The starting design is a nanobody modelled against 6-O-methylguanine-DNA methyltransferase, a DNA repair protein, from Saccharomycetales. Every structure and outcome here is computed, and no experiment confirms any of them. Residues are numbered sequentially along each chain, not by an antibody scheme.

Target sequence: MNLDDEKKAFHYAVYDTVSRIPHGNVTTYGHIAYLIGRPQNSRQVGSSLKHLRYIRERLNQEGAGLGEVPWWRVVNSAGIISPRNFGEFEQATLLRGEGVVVSERHKMDLEQYGWFPDDVE

Starting nanobody: QVKLEESGGGLVQAGRSLRLSCAASEHLSSLLLLGWFRQAPGKERESVAVIRGDGDATSYADSVKGRFTISRDNAKKTLYLQMNSLKPEDTAVYYCAARSYGSSEYDSWGQGTQVTVSS

Backbone model:
Amino acid sequence: MNLDDEKKAFHYAVYDTVSRIPHGNVTTYGHIAYLIGRPQNSRQVGSSLKHLRYIRERLNQEGAGLGEVPWWRVVNSAGIISPRNFGEFEQATLLRGEGVVVSERHKMDLEQYGWFPDDVE
Amino acid sequence: QVKLEESGGGLVQAGRSLRLSCAASEHLSSLLLLGWFRQAPGKERESVAVIRGDGDATSYADSVKGRFTISRDNAKKTLYLQMNSLKPEDTAVYYCAARSYGSSEYDSWGQGTQVTVSS
């Protein structure tokens, strides 16, 4: 995948912002989009996380210095995990390992576990 | 890249048990997730069980809950699947897979081991 500078900046912002989600918390694709100044781009946030391995590697080859990106801490606006993006059980397994209660229907309580700051500096 | 190799498959009578092993080239605690998958003839590959590389959290497909147990031995670099009360419907090629910390998808796969459950 060839990336131009604008797309690289978008992906970096997504990964940097996602890396700030605390252990045991979640946020939404829409809130990540809001935090990076791209509120209309929640679907593109999802795509960025789906392609994390390739894109993060490319960014780090250019000196971005991105560490672990906890993609599993991002859910949809209803607090529901989409199995199509990351596998049927994987996101729930990761979240449960952090103490997040995830129902059998793959839903969690955003009031209890949500992380929704106004900015990330 | 972690290398994965399954073993322990074979022909077994329904109602009996079998234990699959997956040898990894590195400690499992250095991996984000490990999983067992299976593919029966004419069907899509399906997830069977998943475990965190660094801990105890697991998830299971409904079709195997209460019968199968995923576990790991970090010192031996080995992932296990204990399969009890086997049914003909469990007949499939079983694959182990790992997801590294830098990936949102499984990035290492074993070659598979055949499990055949006869009536």
């Amino acid at each position: 995948m060839n990336l131009d500078d604008e797309k690289k900046a978008f992906h970096y912002a997504v990964y940097d912002t996602v890396s700030r989600i605390p252990h045991g918390n979640v946020t939404t694709y829409g809130h990540i989009a809001y935090l990076i100044g791209r509120p209309q781009n929640s679907r593109q946030v999802g795509s960025s996380l789906k392609h994390l391995r390739y894109i993060r590697e490319r960014l780090n080859q250019e000196g971005a210095g991105l560490g672990e990106v906890p993609w599993w801490r991002v859910v949809n606006s209803a607090g529901i995990i989409s199995p199509r993006n990351f596998g049927e059980f994987e996101q729930a397994t990761l979240l449960r390992g952090e103490g997040v209660v995830v129902s059998e229907r793959h839903k969690m309580d955003l009031e209890q576990y949500g992380w929704f700051p106004d900015d990330v500096e | 890249q972690v290398k994965l190799e399954e073993s322990g498959g074979g022909l077994v009578q329904a109602g009996r048990s079998l234990r699959l092993s997956c040898a990894a080239s590195e400690h499992l605690s250095s991996l984000l997730l490990l999983g067992w998958f299976r593919q029966a003839p004419g069907k899509e590959r399906e997830s069977v069980a998943v475990i965190r590389g660094d801990g105890d959290a697991t998830s299971y497909a409904d079709s195997v809950k209460g019968r199968f147990t995923i576990s790991r031995d970090n010192a031996k670099k080995t992932l296990y699947l204990q399969m009890n009360s086997l049914k003909p419907e469990d007949t499939a090629v079983y694959y182990c897979a790992a997801r590294s910390y830098g990936s949102s998808e499984y990035d290492s796969w074993g070659q598979g081991t055949q499990v055949t459950v006869s009536s």

The nanobody lies across the target helix that carries F89, E90, T93 and L94. From CDR1, its L32 and L33 rest against the target's L94, with L32 also reaching the target's W71 and W72. Its CDR2 residues V50 and S59 join framework residues S47 and A61 around the target's F89, while its R52 hydrogen-bonds to the backbone of the target's L94. CDR3 stretches from the target's E90 past F86 and W71 to R53 and E68. Each variant is compared with the baseline, the best design up to that point.

True or false: R99H, in CDR3, makes the nanobody a weaker binder of the target. False, it is predicted to bind much more strongly, and this variant becomes the baseline. The arginine touches the target's W71 and E90 and hydrogen-bonds to the backbone of F86, whereas histidine keeps only the W71 contact. Losing contacts does not explain a gain. One possibility is that a long, charged side chain is costly to bury here, and a compact, mostly neutral ring fits more easily.

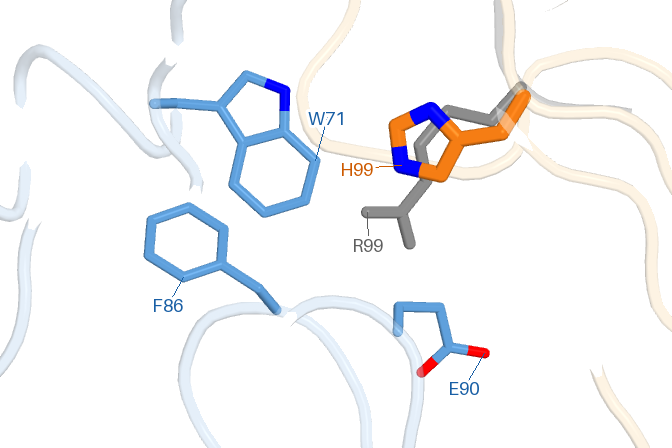
R99H near the target's W71, F86 and E90, with the old side chain in gray, the new one in orange and target residues in blue. Throughout, dashed lines are the polar contacts of just the one model drawn; the text goes by what most predictions agree on, which may be fewer bonds.

Does R52E, in CDR2, cost us anything in binding? Yes, a great deal of predicted binding is lost, and the baseline stays. The arginine lies along the target's L94 and G97 and hydrogen-bonds to the L94 backbone. With glutamate, the nanobody cannot be placed reliably, so there are no new contacts to read. A plausible reason is that backbone carbonyls near the end of a helix welcome a positive hydrogen-bond donor, and glutamate is negative and cannot donate.

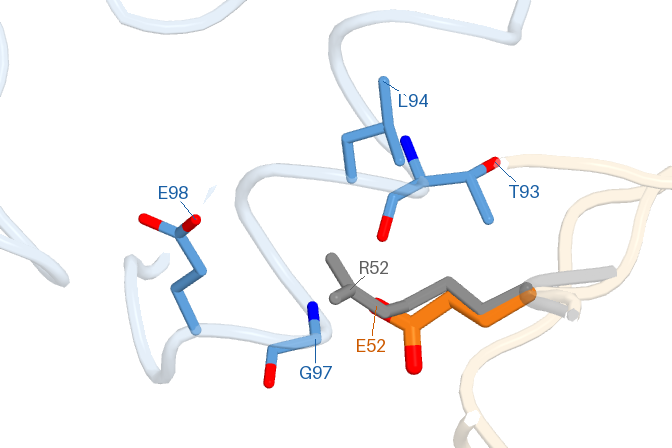
R52E, with the variant laid onto the earlier design's pose, beside the target's T93, L94, G97 and E98.

Is L33V, in CDR1, beneficial, detrimental or neutral? Strongly detrimental to predicted binding, so leucine stays. Leucine fits against the target's E90, T93 and L94. Valine, one carbon smaller, no longer reaches T93, and the nanobody's S104 also loses touch with the target's F86. This suggests that position 33 needs enough hydrophobic bulk to fill the space against the helix.

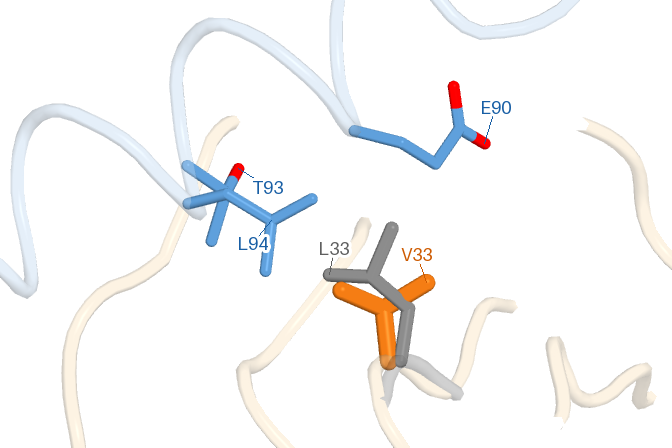
L33V against the target's E90, T93 and L94.

Does Y101R, in CDR3, favour binding or disfavour it? The prediction favours it, and the edit joins H99 in the baseline. Tyrosine simply rests against E68, in a loop of the target. Arginine keeps that contact and adds a salt bridge, so the gain probably comes from offering a positive charge to an acidic neighbour.

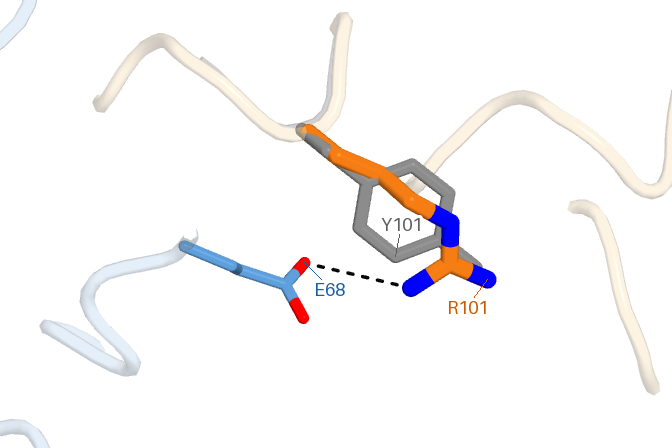
Y101R next to the target's E68.

How does R52E look for binding now that the baseline carries R101? Very poor: predicted binding deteriorates sharply, and the edit is dropped. This time the nanobody settles into a different pose. The arginine's contacts with the target's L94 and G97 are gone, along with its backbone hydrogen bond, and the glutamate only grazes the target's F89. The arginine seems to help fix how the whole nanobody sits.

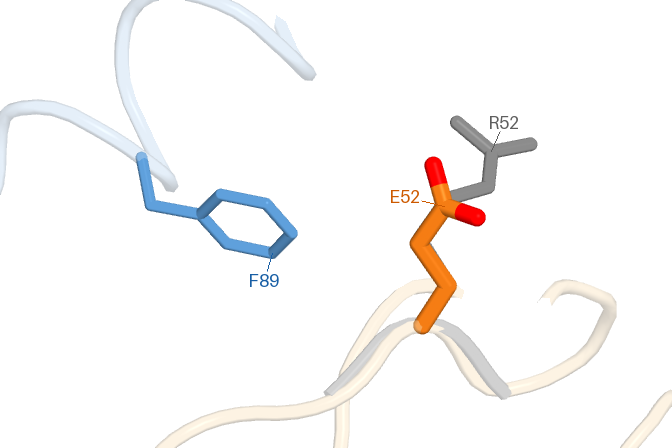
R52E, with the old binder laid onto the new pose, near the target's F89.

True or false: S104L, in CDR3, makes the nanobody a weaker binder. True, it is predicted to be weaker, and serine stays. Serine hydrogen-bonds to the backbone of the target's L49 and K50 while nestling against the target's L52, W71 and F86. Leucine still touches most of these residues but cannot make the hydrogen bonds. The target's W71 also loses its contacts with the nanobody's L32 and H99 and its hydrogen bond to the S103 backbone. Despite some new contacts from CDR2, leucine appears too large to fit without displacing its neighbours.

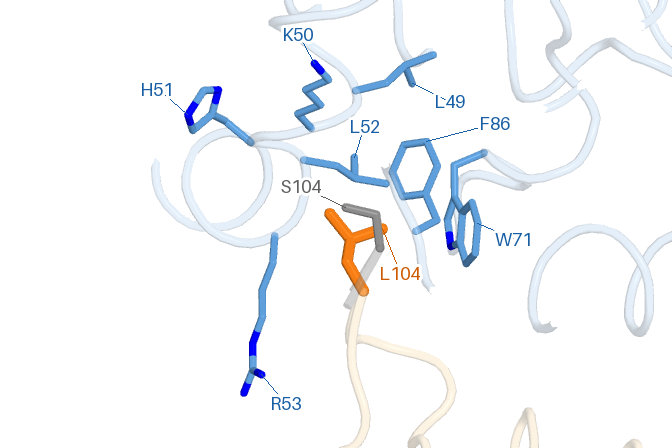
S104L among the target's L49, K50, L52, W71 and F86.

Does L34M, in CDR1, cost us anything? No cost and no gain: predicted binding holds, and the baseline keeps leucine. Neither side chain makes lasting contact with the target. Exchanging similar hydrophobic residues away from the contact surface gives the interface little reason to change.

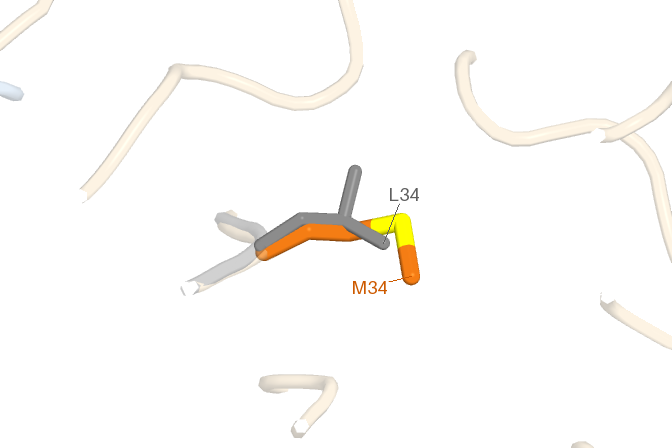
L34M, with no target residue close enough to be drawn.

Which label suits S104G: beneficial, detrimental or neutral? Detrimental, with a large predicted loss, so it is not kept. Glycine gives up the serine's hydrogen bonds and only brushes the target's L52, R53, W71 and F86. The nanobody's D107 loses its salt bridge to the target's R53, and new contacts elsewhere, including a salt bridge from the nanobody's K65 to the target's E104, do not compensate. Removing the side chain probably leaves a gap and makes the loop more flexible.

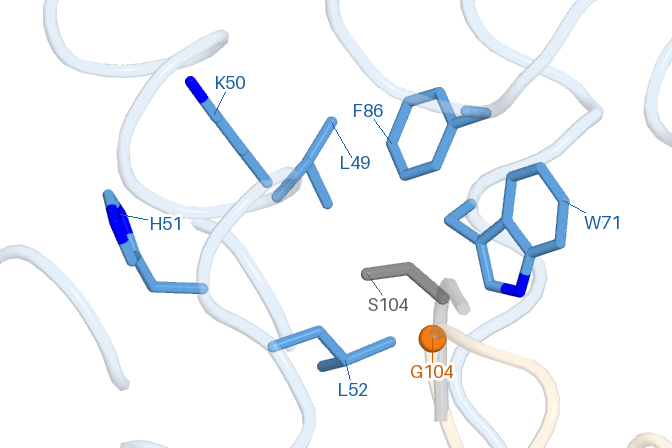
S104G beside the target's L49, K50, L52, W71 and F86.

Do S59A in CDR2 and R101Y and D107E in CDR3, made together, favour binding or disfavour it? They strongly disfavour it in the prediction, and none is carried forward. Alanine 59 still touches the target's F89 but lacks the hydroxyl that bonds to T93 and R96. Tyrosine 101 gives up the salt bridge to the target's E68, while glutamate 107 preserves the one to R53. The earlier comparison at position 101 suggests that the reversal contributes, and the lost hydrogen bonds may add to it, but this variant cannot divide the blame.

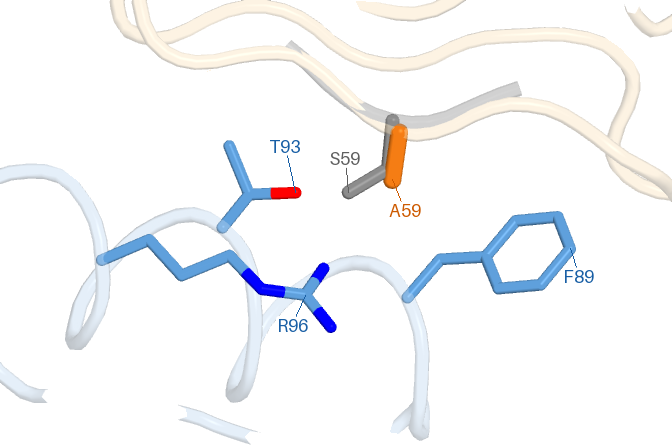
S59A against the target's F89, T93 and R96.

How do H99M, S103Y and S104V, all in CDR3, look for binding? Promising: predicted binding improves, and all three enter the baseline. Methionine 99 touches the target's E90, where histidine touched W71. Tyrosine 103 keeps the contact with the target's R53 and the backbone hydrogen bond to W71. Valine 104 gives up the serine's hydrogen bonds but stays against the target's L52, W71 and F86, a nonpolar pocket that plausibly suits a compact hydrophobic group.

Elsewhere, the nanobody's R52, A57 and K65 gain contacts with the target's T93, R96 and E104 respectively, while its L32 leaves W71 and its D107 leaves R53. With so much changing at once, no single edit can claim the credit.

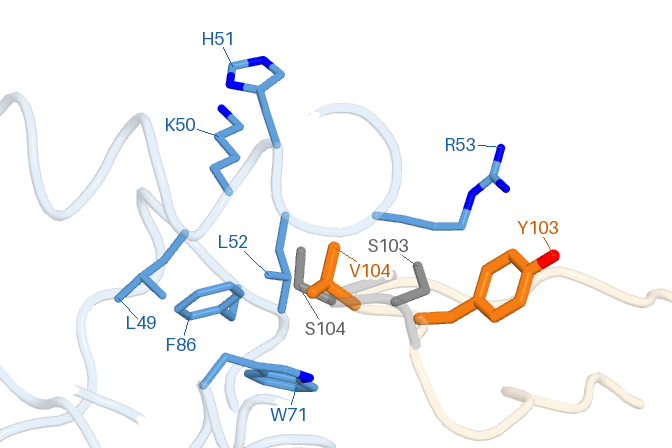
S104V and S103Y near the target's L49, K50, L52, R53, W71 and F86.

True or false: Y106N, in CDR3, weakens binding. True, and the predicted drop is large, so tyrosine stays. The tyrosine both leans on the target's E90 and hydrogen-bonds to it. The much shorter asparagine does neither and makes only a glancing contact with the target's R53. The nanobody's V104 also loses the target's F86, which hints that the ring helps hold this stretch of CDR3 in place.

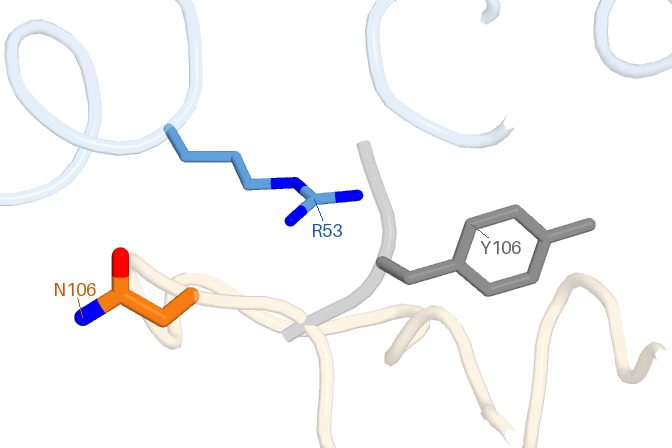
Y106N, with the old binder laid onto the new pose, near the target's R53.

Does R101K cost us any binding? Essentially none is predicted, though with no gain the baseline keeps arginine. Arginine forms a salt bridge with the target's E68, whereas lysine hardly reaches it. Since the outcome holds anyway, a positive charge in the vicinity may matter more than a well-formed bridge.

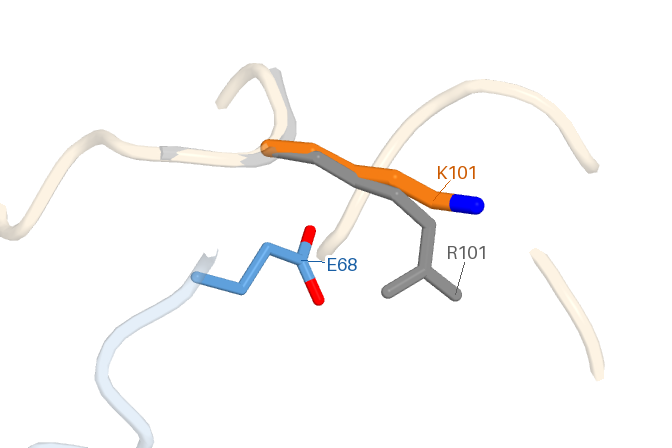
R101K next to the target's E68.

Is L33I beneficial, detrimental or neutral? Neutral for predicted binding, and leucine remains. Isoleucine is the same size as leucine and meets the same target residues, E90, T93 and L94. Valine shares isoleucine's branching near the backbone yet fares badly, so size and reach seem to count for more here than branching.

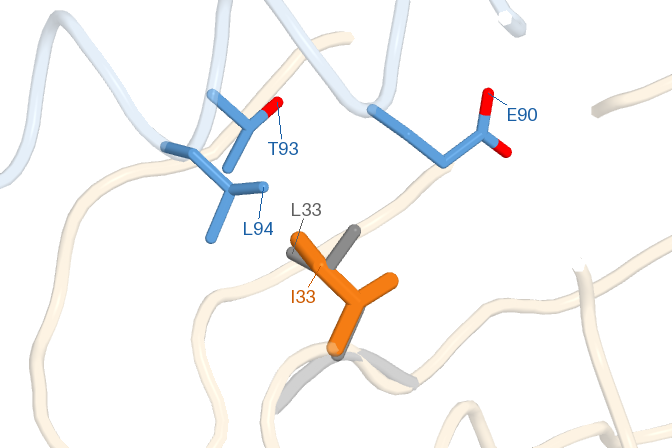
L33I against the target's E90, T93 and L94.

Do I51Q and R52L in CDR2, together with V104M in CDR3, favour binding or disfavour it? They disfavour it by a wide predicted margin, and all are discarded. Glutamine 51 loses the isoleucine's faint contact with the target's T93. Leucine 52 still touches the target's T93 and L94 but loses G97 and the backbone hydrogen bond. Methionine 104 keeps only the target's W71 from the valine's pocket. The nanobody's L33, S59 and A61 also lose contacts along the helix, although its E105 gains a salt bridge to the target's R53. The changes at 52 and 104 are both plausible causes, but neither is tested alone.

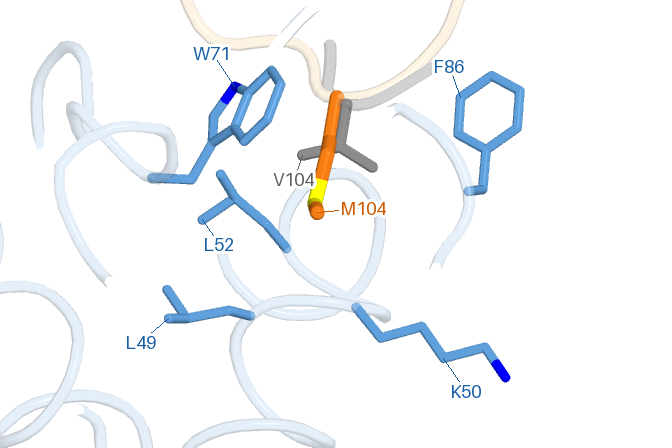
V104M among the target's L49, K50, L52, W71 and F86.

How does V104Y look for binding? Very poor, with a steep predicted decline, so valine stays. Tyrosine still meets the target's W71 and F86, but it trades the target's L52 for L49 and K50. The ring is probably too large to sit where valine does, in keeping with the result for leucine. Touching more of the target does not guarantee a better fit.

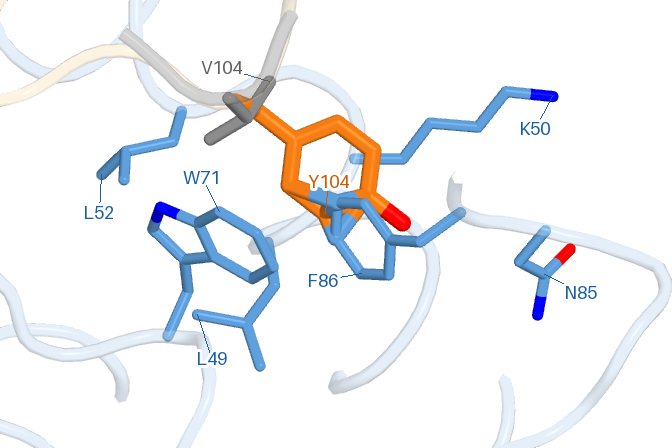
V104Y among the target's L49, K50, L52, W71 and F86.

True or false: Y106R makes the nanobody a weaker binder. True, it is predicted to be much weaker, and the baseline stands. Arginine stays against the target's E90 and replaces the tyrosine's hydrogen bond with a salt bridge, which might sound like an upgrade. Yet, as with asparagine, the nanobody's V104 loses the target's F86. Both results suggest that the aromatic ring supplies a shape that charge cannot replace.

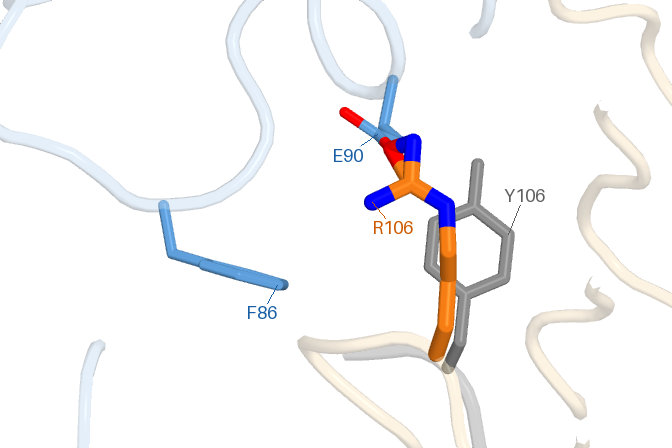
Y106R near the target's F86 and E90.

Does I51T, in CDR2, cost us anything? No, predicted binding is about the same, and the baseline keeps isoleucine. Both side chains only skim the target's T93, so this position appears to contribute little directly.

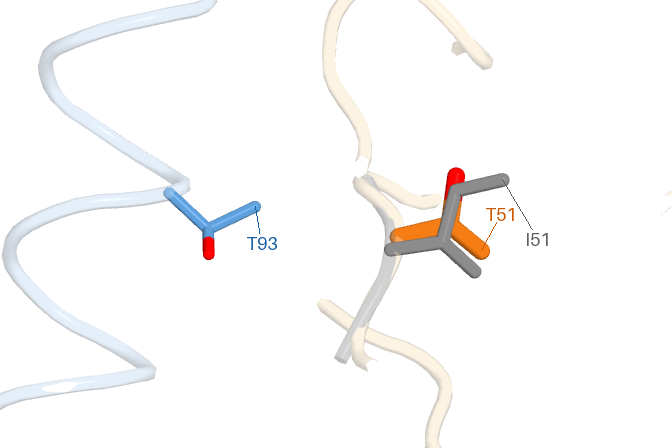
I51T near the target's T93.

The best design overall carries R99M, Y101R, S103Y and S104V, all in CDR3. It is predicted to bind far better than the starting design, and its interface is modelled with confidence.

Final nanobody: QVKLEESGGGLVQAGRSLRLSCAASEHLSSLLLLGWFRQAPGKERESVAVIRGDGDATSYADSVKGRFTISRDNAKKTLYLQMNSLKPEDTAVYYCAAMSRGYVEYDSWGQGTQVTVSS

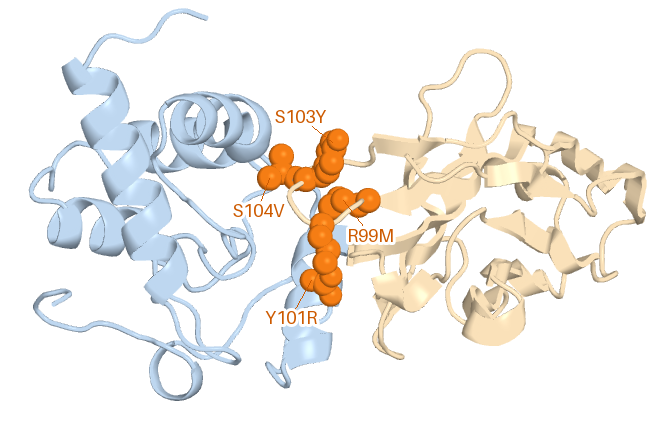
The whole final complex, with the target in pale blue, the binder in pale orange and the side chains that differ from the start as orange spheres.

Along the target's helix from F89 to G97, the predictions favour a hydrophobic side chain the size of leucine or isoleucine at binder position 33, arginine at 52 to bond to the L94 backbone, and tyrosine at 106 against E90. The binder's S47, V50, S59 and A61 surround the target's F89, and the hydroxyl of S59 looks worth keeping, though it is never tested alone.

Around the target's L52, W71 and F86, the predictions favour a small side chain at binder position 104, either serine or, in the best design, valine alongside M99 and Y103. Histidine does much better than arginine at 99, and either arginine or lysine serves at 101, near the target's E68. Binder positions 34 and 51 tolerate the single edits tried. The changes to avoid are shrinking 33, making 52 acidic, removing the ring at 106, and either emptying position 104 or crowding it with a large side chain.